User: An arginine on one of the target's helices sits among an aspartate-rich edge and the aromatic rings of this 93-residue minibinder. The target is methylated-DNA--[protein]-cysteine S-methyltransferase, a DNA repair protein, from Microbulbifer.

Target sequence: MLFYQEFDTPVGQVIVAADQSSLAALCFASAIDQNRIEPSWQQHGTPLLLRCHEQLQQYFRRERREIDLPCRHVGTEFQKMVWRKLRDIPFGQTWTYGQLAHSLGRPESVRAVGQAIRANPLPIILPCHRVIGSDNSIKGHPGGAAVKESLLNFEAFGFG

Starting binder: MIEKLKEESREAIEDFFDENTDGLSLDEVFDRIQRLLWRVVDEIAEEYGEEVDMFLKLEEEEEYLVFKIFYFNEDDEVIGSFVVRIPKSKWRR

The predicted pose of the binder on its target:
Amino acid sequence: MLFYQEFDTPVGQVIVAADQSSLAALCFASAIDQNRIEPSWQQHGTPLLLRCHEQLQQYFRRERREIDLPCRHVGTEFQKMVWRKLRDIPFGQTWTYGQLAHSLGRPESVRAVGQAIRANPLPIILPCHRVIGSDNSIKGHPGGAAVKESLLNFEAFGFG
Amino acid sequence: MIEKLKEESREAIEDFFDENTDGLSLDEVFDRIQRLLWRVVDEIAEEYGEEVDMFLKLEEEEEYLVFKIFYFNEDDEVIGSFVVRIPKSKWRR
Repeated sequence: MLFYQEFDTPVGQVIVAADQSSLAALCFASAIDQNRIEPSWQQHGTPLLLRCHEQLQQYFRRERREIDLPCRHVGTEFQKMVWRKLRDIPFGQTWTYGQLAHSLGRPESVRAVGQAIRANPLPIILPCHRVIGSDNSIKGHPGGAAVKESLLNFEAFGFG
Repeated sequence: MIEKLKEESREAIEDFFDENTDGLSLDEVFDRIQRLLWRVVDEIAEEYGEEVDMFLKLEEEEEYLVFKIFYFNEDDEVIGSFVVRIPKSKWRR
């Protein structure tokens, strides 16, 4: 059973879902292909979801640089490898898809890295927005290019 | 181009499961399907002189493997999507 809540953030409204022990999904309301709340999800403010909301607020106020809450990852072993490595990219910094592939010992797997980035179930929390093209292109984010650009600008320059 | 992308991608997925896949894990199935789809996309995008990106999502239902495919233009806009449902009996007998 997953519970969910909607939160307002400076990059738009997000929907966060969790079971009793771990965060499962973060979706951007602005992303048409990602806006689906499953019929089995129940809207309910669990303690974990309330803590997630608090940490997201702290993140956007620059009071924390990472969300430190338990997450569950459903995906292939390669996808999980990519998602775990995302946490190594510091706040305000970026890696290229090639740099990430190289860091995993898989320099030939740039396309597969990009696929894993799009499949990230917990953007912001797993900071896939910090991975960009070697030409500085801003594509392949679960929330779309506009959300990704907003997150990058926020981390680099800060907004109020 | 989008209809051809969908038709050939569906055919590639269906043809993959016409062969013996009993020994493949779900991760291996995902990886091989993704590679097949990239070959389809690369060939057709070149034929039309376009740039096309692709995203494959695999979901497991009780009786089916569900492949969701999205195609993107160079501006990262979705230009097409479709679903292929494969009975699990075709994956493992």

What holds them together?

Reply: All structures and outcomes here are computed predictions of the interface, not measurements. That arginine, target R118, forms salt bridges with binder D53 and D76 and lies against binder F55 and F72. Target R111 meets binder W38 and D42, while target Q115 hydrogen-bonds to the backbone of the binder's first strand.

User: How does D42K+F55Y fare on the binder?

Reply: It scores far below the start, and the complex cannot be modelled reliably. In the second helix, lysine replaces the aspartate paired with target R111, which plausibly turns attraction into repulsion. In the first strand, tyrosine adds a hydroxyl to the ring resting on target R118 and A119. Either edit could be responsible.

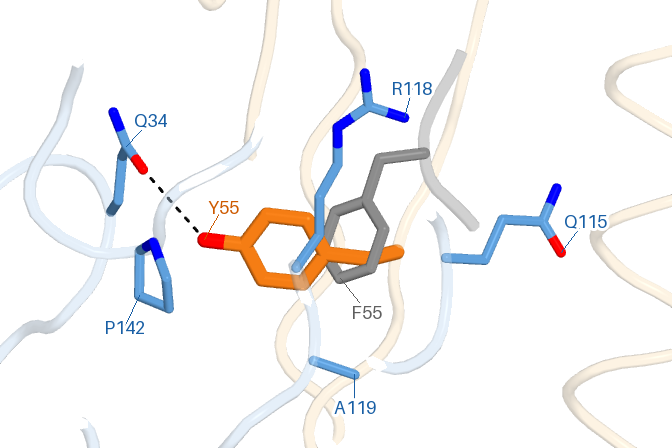
F55Y near target Q115, R118 and A119, with the old side chain gray, the new one orange and target residues blue. Here and below, any dashes link polar atoms that lie close in one sampled model; the text follows the consensus of the predictions, so the two can differ.

User: What about D27Y+M54L?

Reply: The calculation strongly disfavors this candidate and finds no dependable placement. Binder D27, in the second helix, lies against target T76 and hydrogen-bonds to the backbone of target E77, despite that residue's like charge. A bulky tyrosine may not reproduce this bond. Binder M54 bonds to target Q115 through its backbone, and the share due to leucine is unknown.

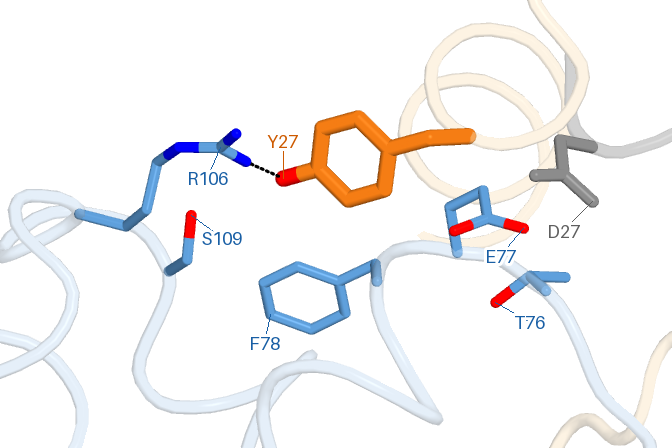
D27Y beside target T76, E77 and F78.

User: And D53A+E74Y?

Reply: Computed binding drops sharply, and the binder's position becomes uncertain. Alanine cannot make the salt bridge from binder D53 to target R118, a plausible cost. But loop residue E74, whose backbone bonds to target K139, changes too, so the effects cannot be separated.

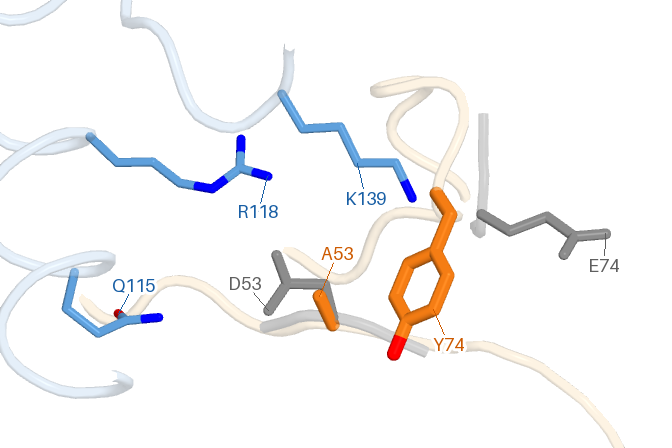
D53A+E74Y laid onto the earlier design's pose, with target Q115, R118 and K139.

User: What does F72Y do?

Reply: It scores about level with the start and is not kept. This ring on the binder's second strand still rests on target R118, and tyrosine adds a hydrogen bond to target Q34. The bond may only repay the cost of taking the hydroxyl out of water.

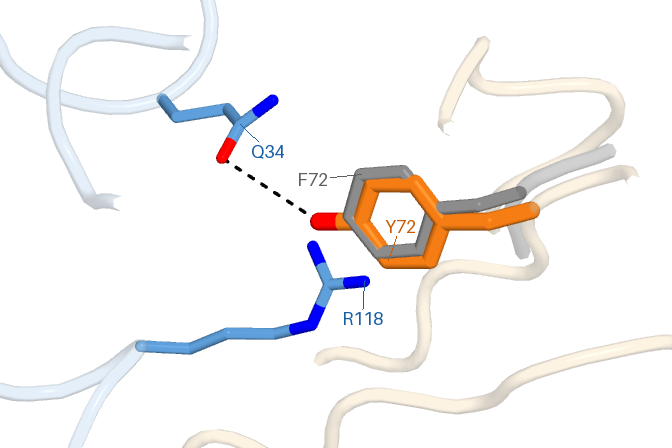
F72Y with target Q34 and R118.

User: How about V78E?

Reply: It is predicted to bind worse, with no reliable pose. The valine, in a binder loop, only grazes target D33. Glutamate would bring a negative charge near that aspartate, so repulsion is a reasonable inference.

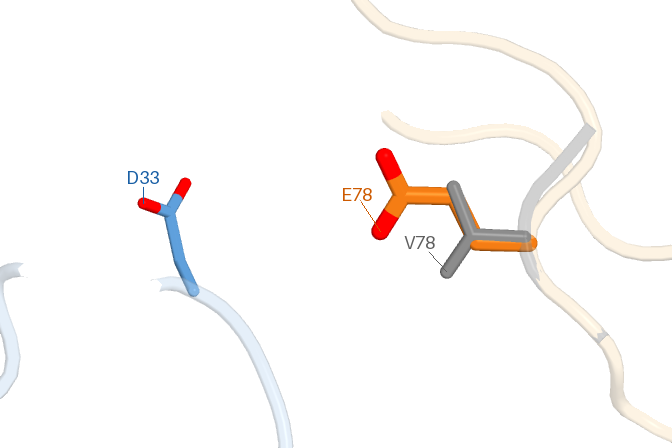
V78E near target D33.

User: What happens with F70R+D76T?

Reply: The pair is computed to be very unfavorable, leaving the complex poorly defined. Binder D76 bridges to target R118, leans on target K139 and bonds to the backbone of target G140. Threonine lacks the charge for that bridge. Binder F70 only brushes target D33, but replacing its ring could also disturb the binder's sheet.

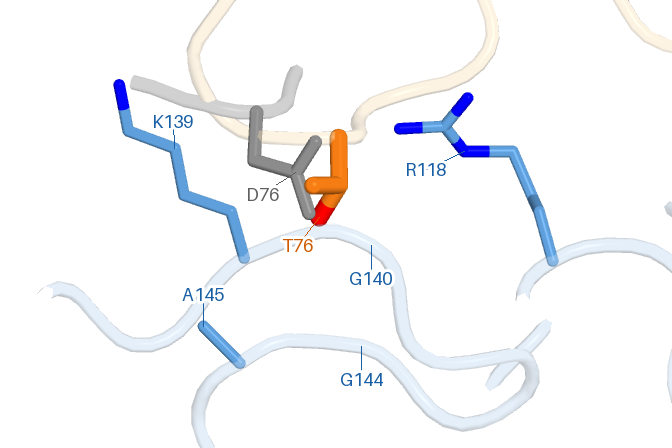
D76T among target R118, K139 and G140.

User: And D31E?

Reply: It scores above the start and becomes the best design so far. In the binder's second helix, aspartate has no lasting target contact, whereas the longer glutamate just reaches target F78. Extra reach may help, though so faint a touch explains little.

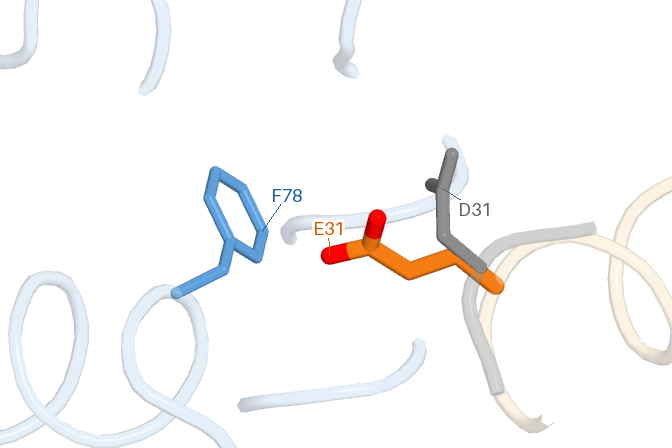
D31E near target F78.

User: What does E28D+Q34E do on top of that?

Reply: Computed binding goes up, and both edits carry forward. Binder position 28 has no steady target contact in either form. Binder position 34, in the same helix, rests on target Q115 before and after. Its new negative charge may suit this arginine-bearing target helix, but no new salt bridge appears, and neither edit is tested alone.

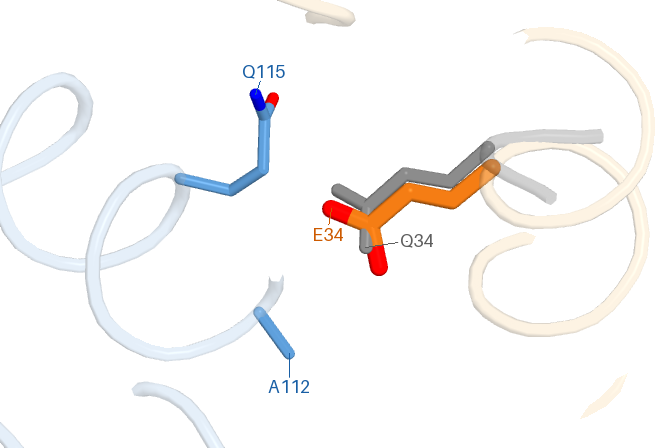
Binder Q34E with target A112 and Q115.

User: What about E34D+M54L?

Reply: This candidate scores below the best design so far. Binder D34 keeps contact with target Q115 and even adds a hydrogen bond, but binder L54 only skims Q115, losing the backbone bond seen with methionine. That loss may outweigh the gain. Both candidates containing M54L score lower, although neither isolates it.

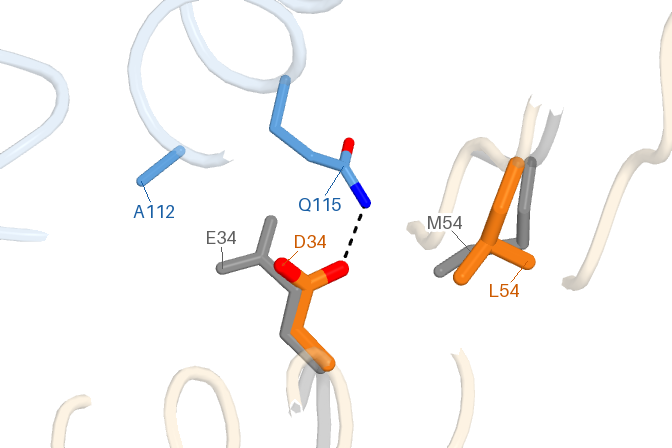
E34D+M54L with target A112 and Q115.

User: How does L56F fare?

Reply: The calculation favors it, making it the best design so far. This first-strand position keeps its backbone bond to target Q115. Elsewhere, binder E34 gains contact with target A112, and binder K57 bonds to the backbone of target Q34. The larger ring may help seat the helix and strand against the target.

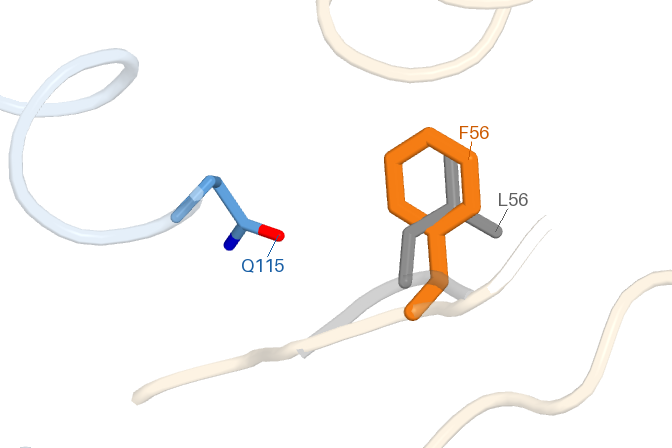
L56F beside target Q115.

User: And W38F?

Reply: Computed binding goes down, so tryptophan stays. The smaller ring still lies on target R111 and also meets target Q115, but its neighbors rearrange. Binder D53 trades its salt bridge with target R118 for one with R111 and bonds to Q115, which binder F55 now touches too. Meanwhile, Q115 loses its contact with binder E34 and its bond to the backbone of binder F56. Tryptophan's broad ring seems to hold the better arrangement in place.

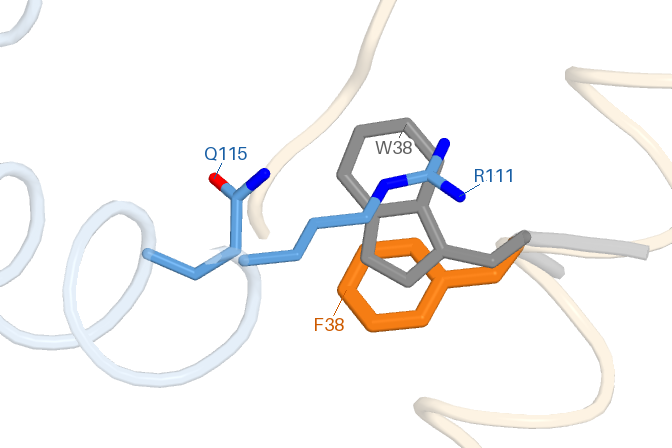
W38F with target R111 and Q115.

User: What comes of F55R+F70V?

Reply: It is predicted to bind far worse, and no trustworthy pose emerges. Binder F55 covers target R118 and A119, so arginine there would likely set positive charge against positive charge. Valine also removes the binder ring near target D33, which may contribute.

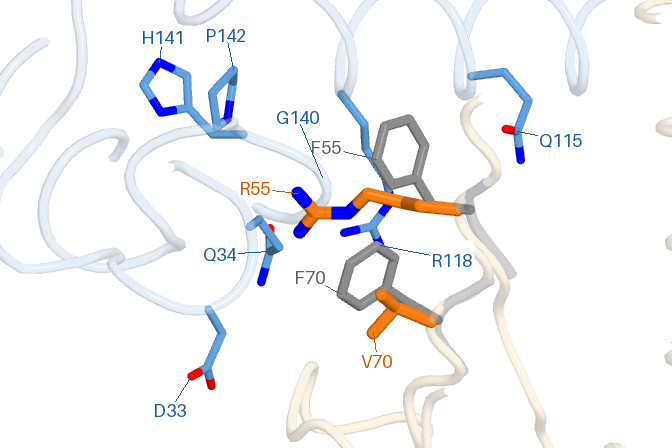
F55R+F70V laid onto the earlier design's pose, with target D33, Q34, Q115 and R118.

User: How about F56L+R92N?

Reply: The pair is disfavored by the calculation. Leucine keeps the backbone bond to target Q115, but binder E34 loses target A112, reversing a gain that came with phenylalanine. Binder loop position 92 has no steady target contact either way. Given the result for L56F alone, losing the ring is the likelier cause.

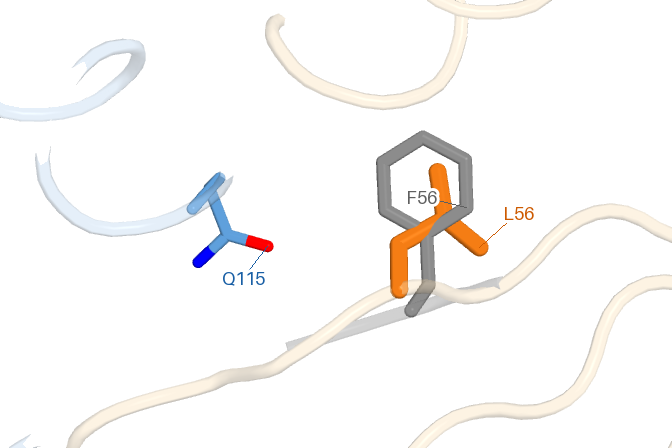
F56L beside target Q115.

User: What does I44V do?

Reply: Computed binding is essentially unchanged, and isoleucine stays. Neither side chain at this position in the binder's second helix engages the target, which fits the small effect of removing a methyl group.

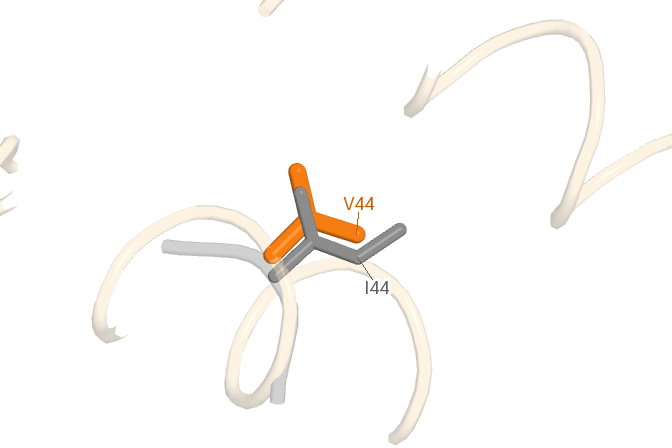
I44V, with no target residue close enough to be drawn.

User: And R35P+V83T?

Reply: This candidate scores above the best design so far, and both edits are kept. Neither binder position, in the second helix and third strand, makes a lasting target contact before or after, so contacts do not explain the gain. Proline usually strains a helix, which makes this a poor basis for a general rule.

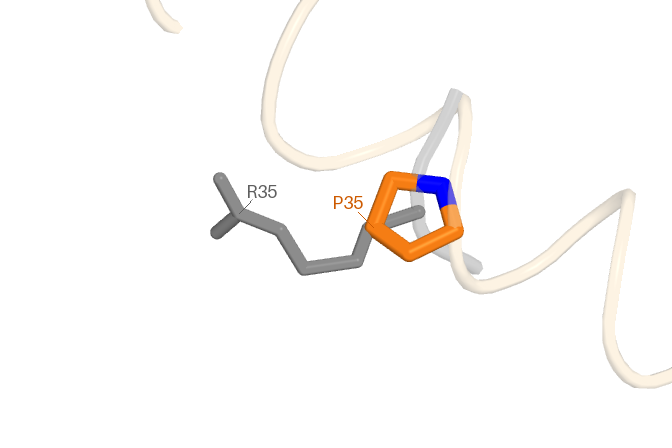
R35P, with no target residue close enough to be drawn.

User: Which design is best overall?

Reply: That one, which carries E28D+D31E+Q34E+R35P+L56F+V83T. It is predicted to bind far better than the start, with a confidently modelled interface.

Final binder: MIEKLKEESREAIEDFFDENTDGLSLDDVFERIEPLLWRVVDEIAEEYGEEVDMFFKLEEEEEYLVFKIFYFNEDDEVIGSFTVRIPKSKWRR

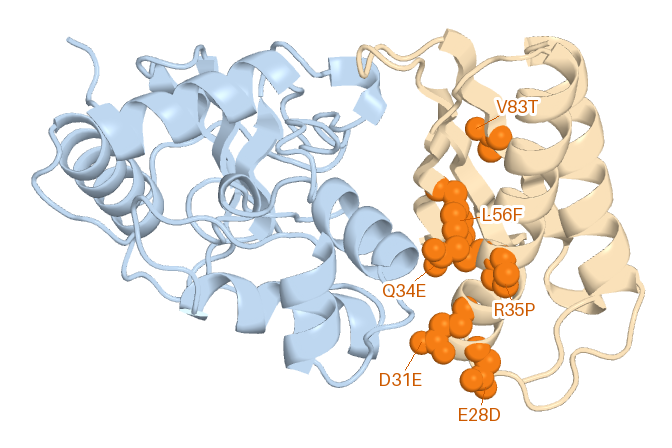
The whole final complex, with the target pale blue, the binder pale orange and side chains that differ from the start as orange spheres.

User: What does this target want from a binder?

Reply: The predictions favor acidic and aromatic side chains around its arginines. Binder D53 and D76 pair with target R118, flanked by F55 and either phenylalanine or tyrosine at 72. Binder D42 pairs with target R111, where tryptophan at 38 is preferred to phenylalanine. Along target Q115, they favor backbone bonds from binder positions 54 and 56, with phenylalanine at 56 and binder E34 alongside. Binder D27 and F30 cover target T76, and glutamate is preferred to aspartate at binder position 31.

They argue against positive charges facing the target's arginines, removing the binder's bridging aspartates, shrinking its rings at 38 or 56, and placing glutamate at binder position 78 near target D33. The support is clearest for positions 31, 38, 56, 72 and 78, where edits stand alone. The rest is inferred from contacts and paired edits.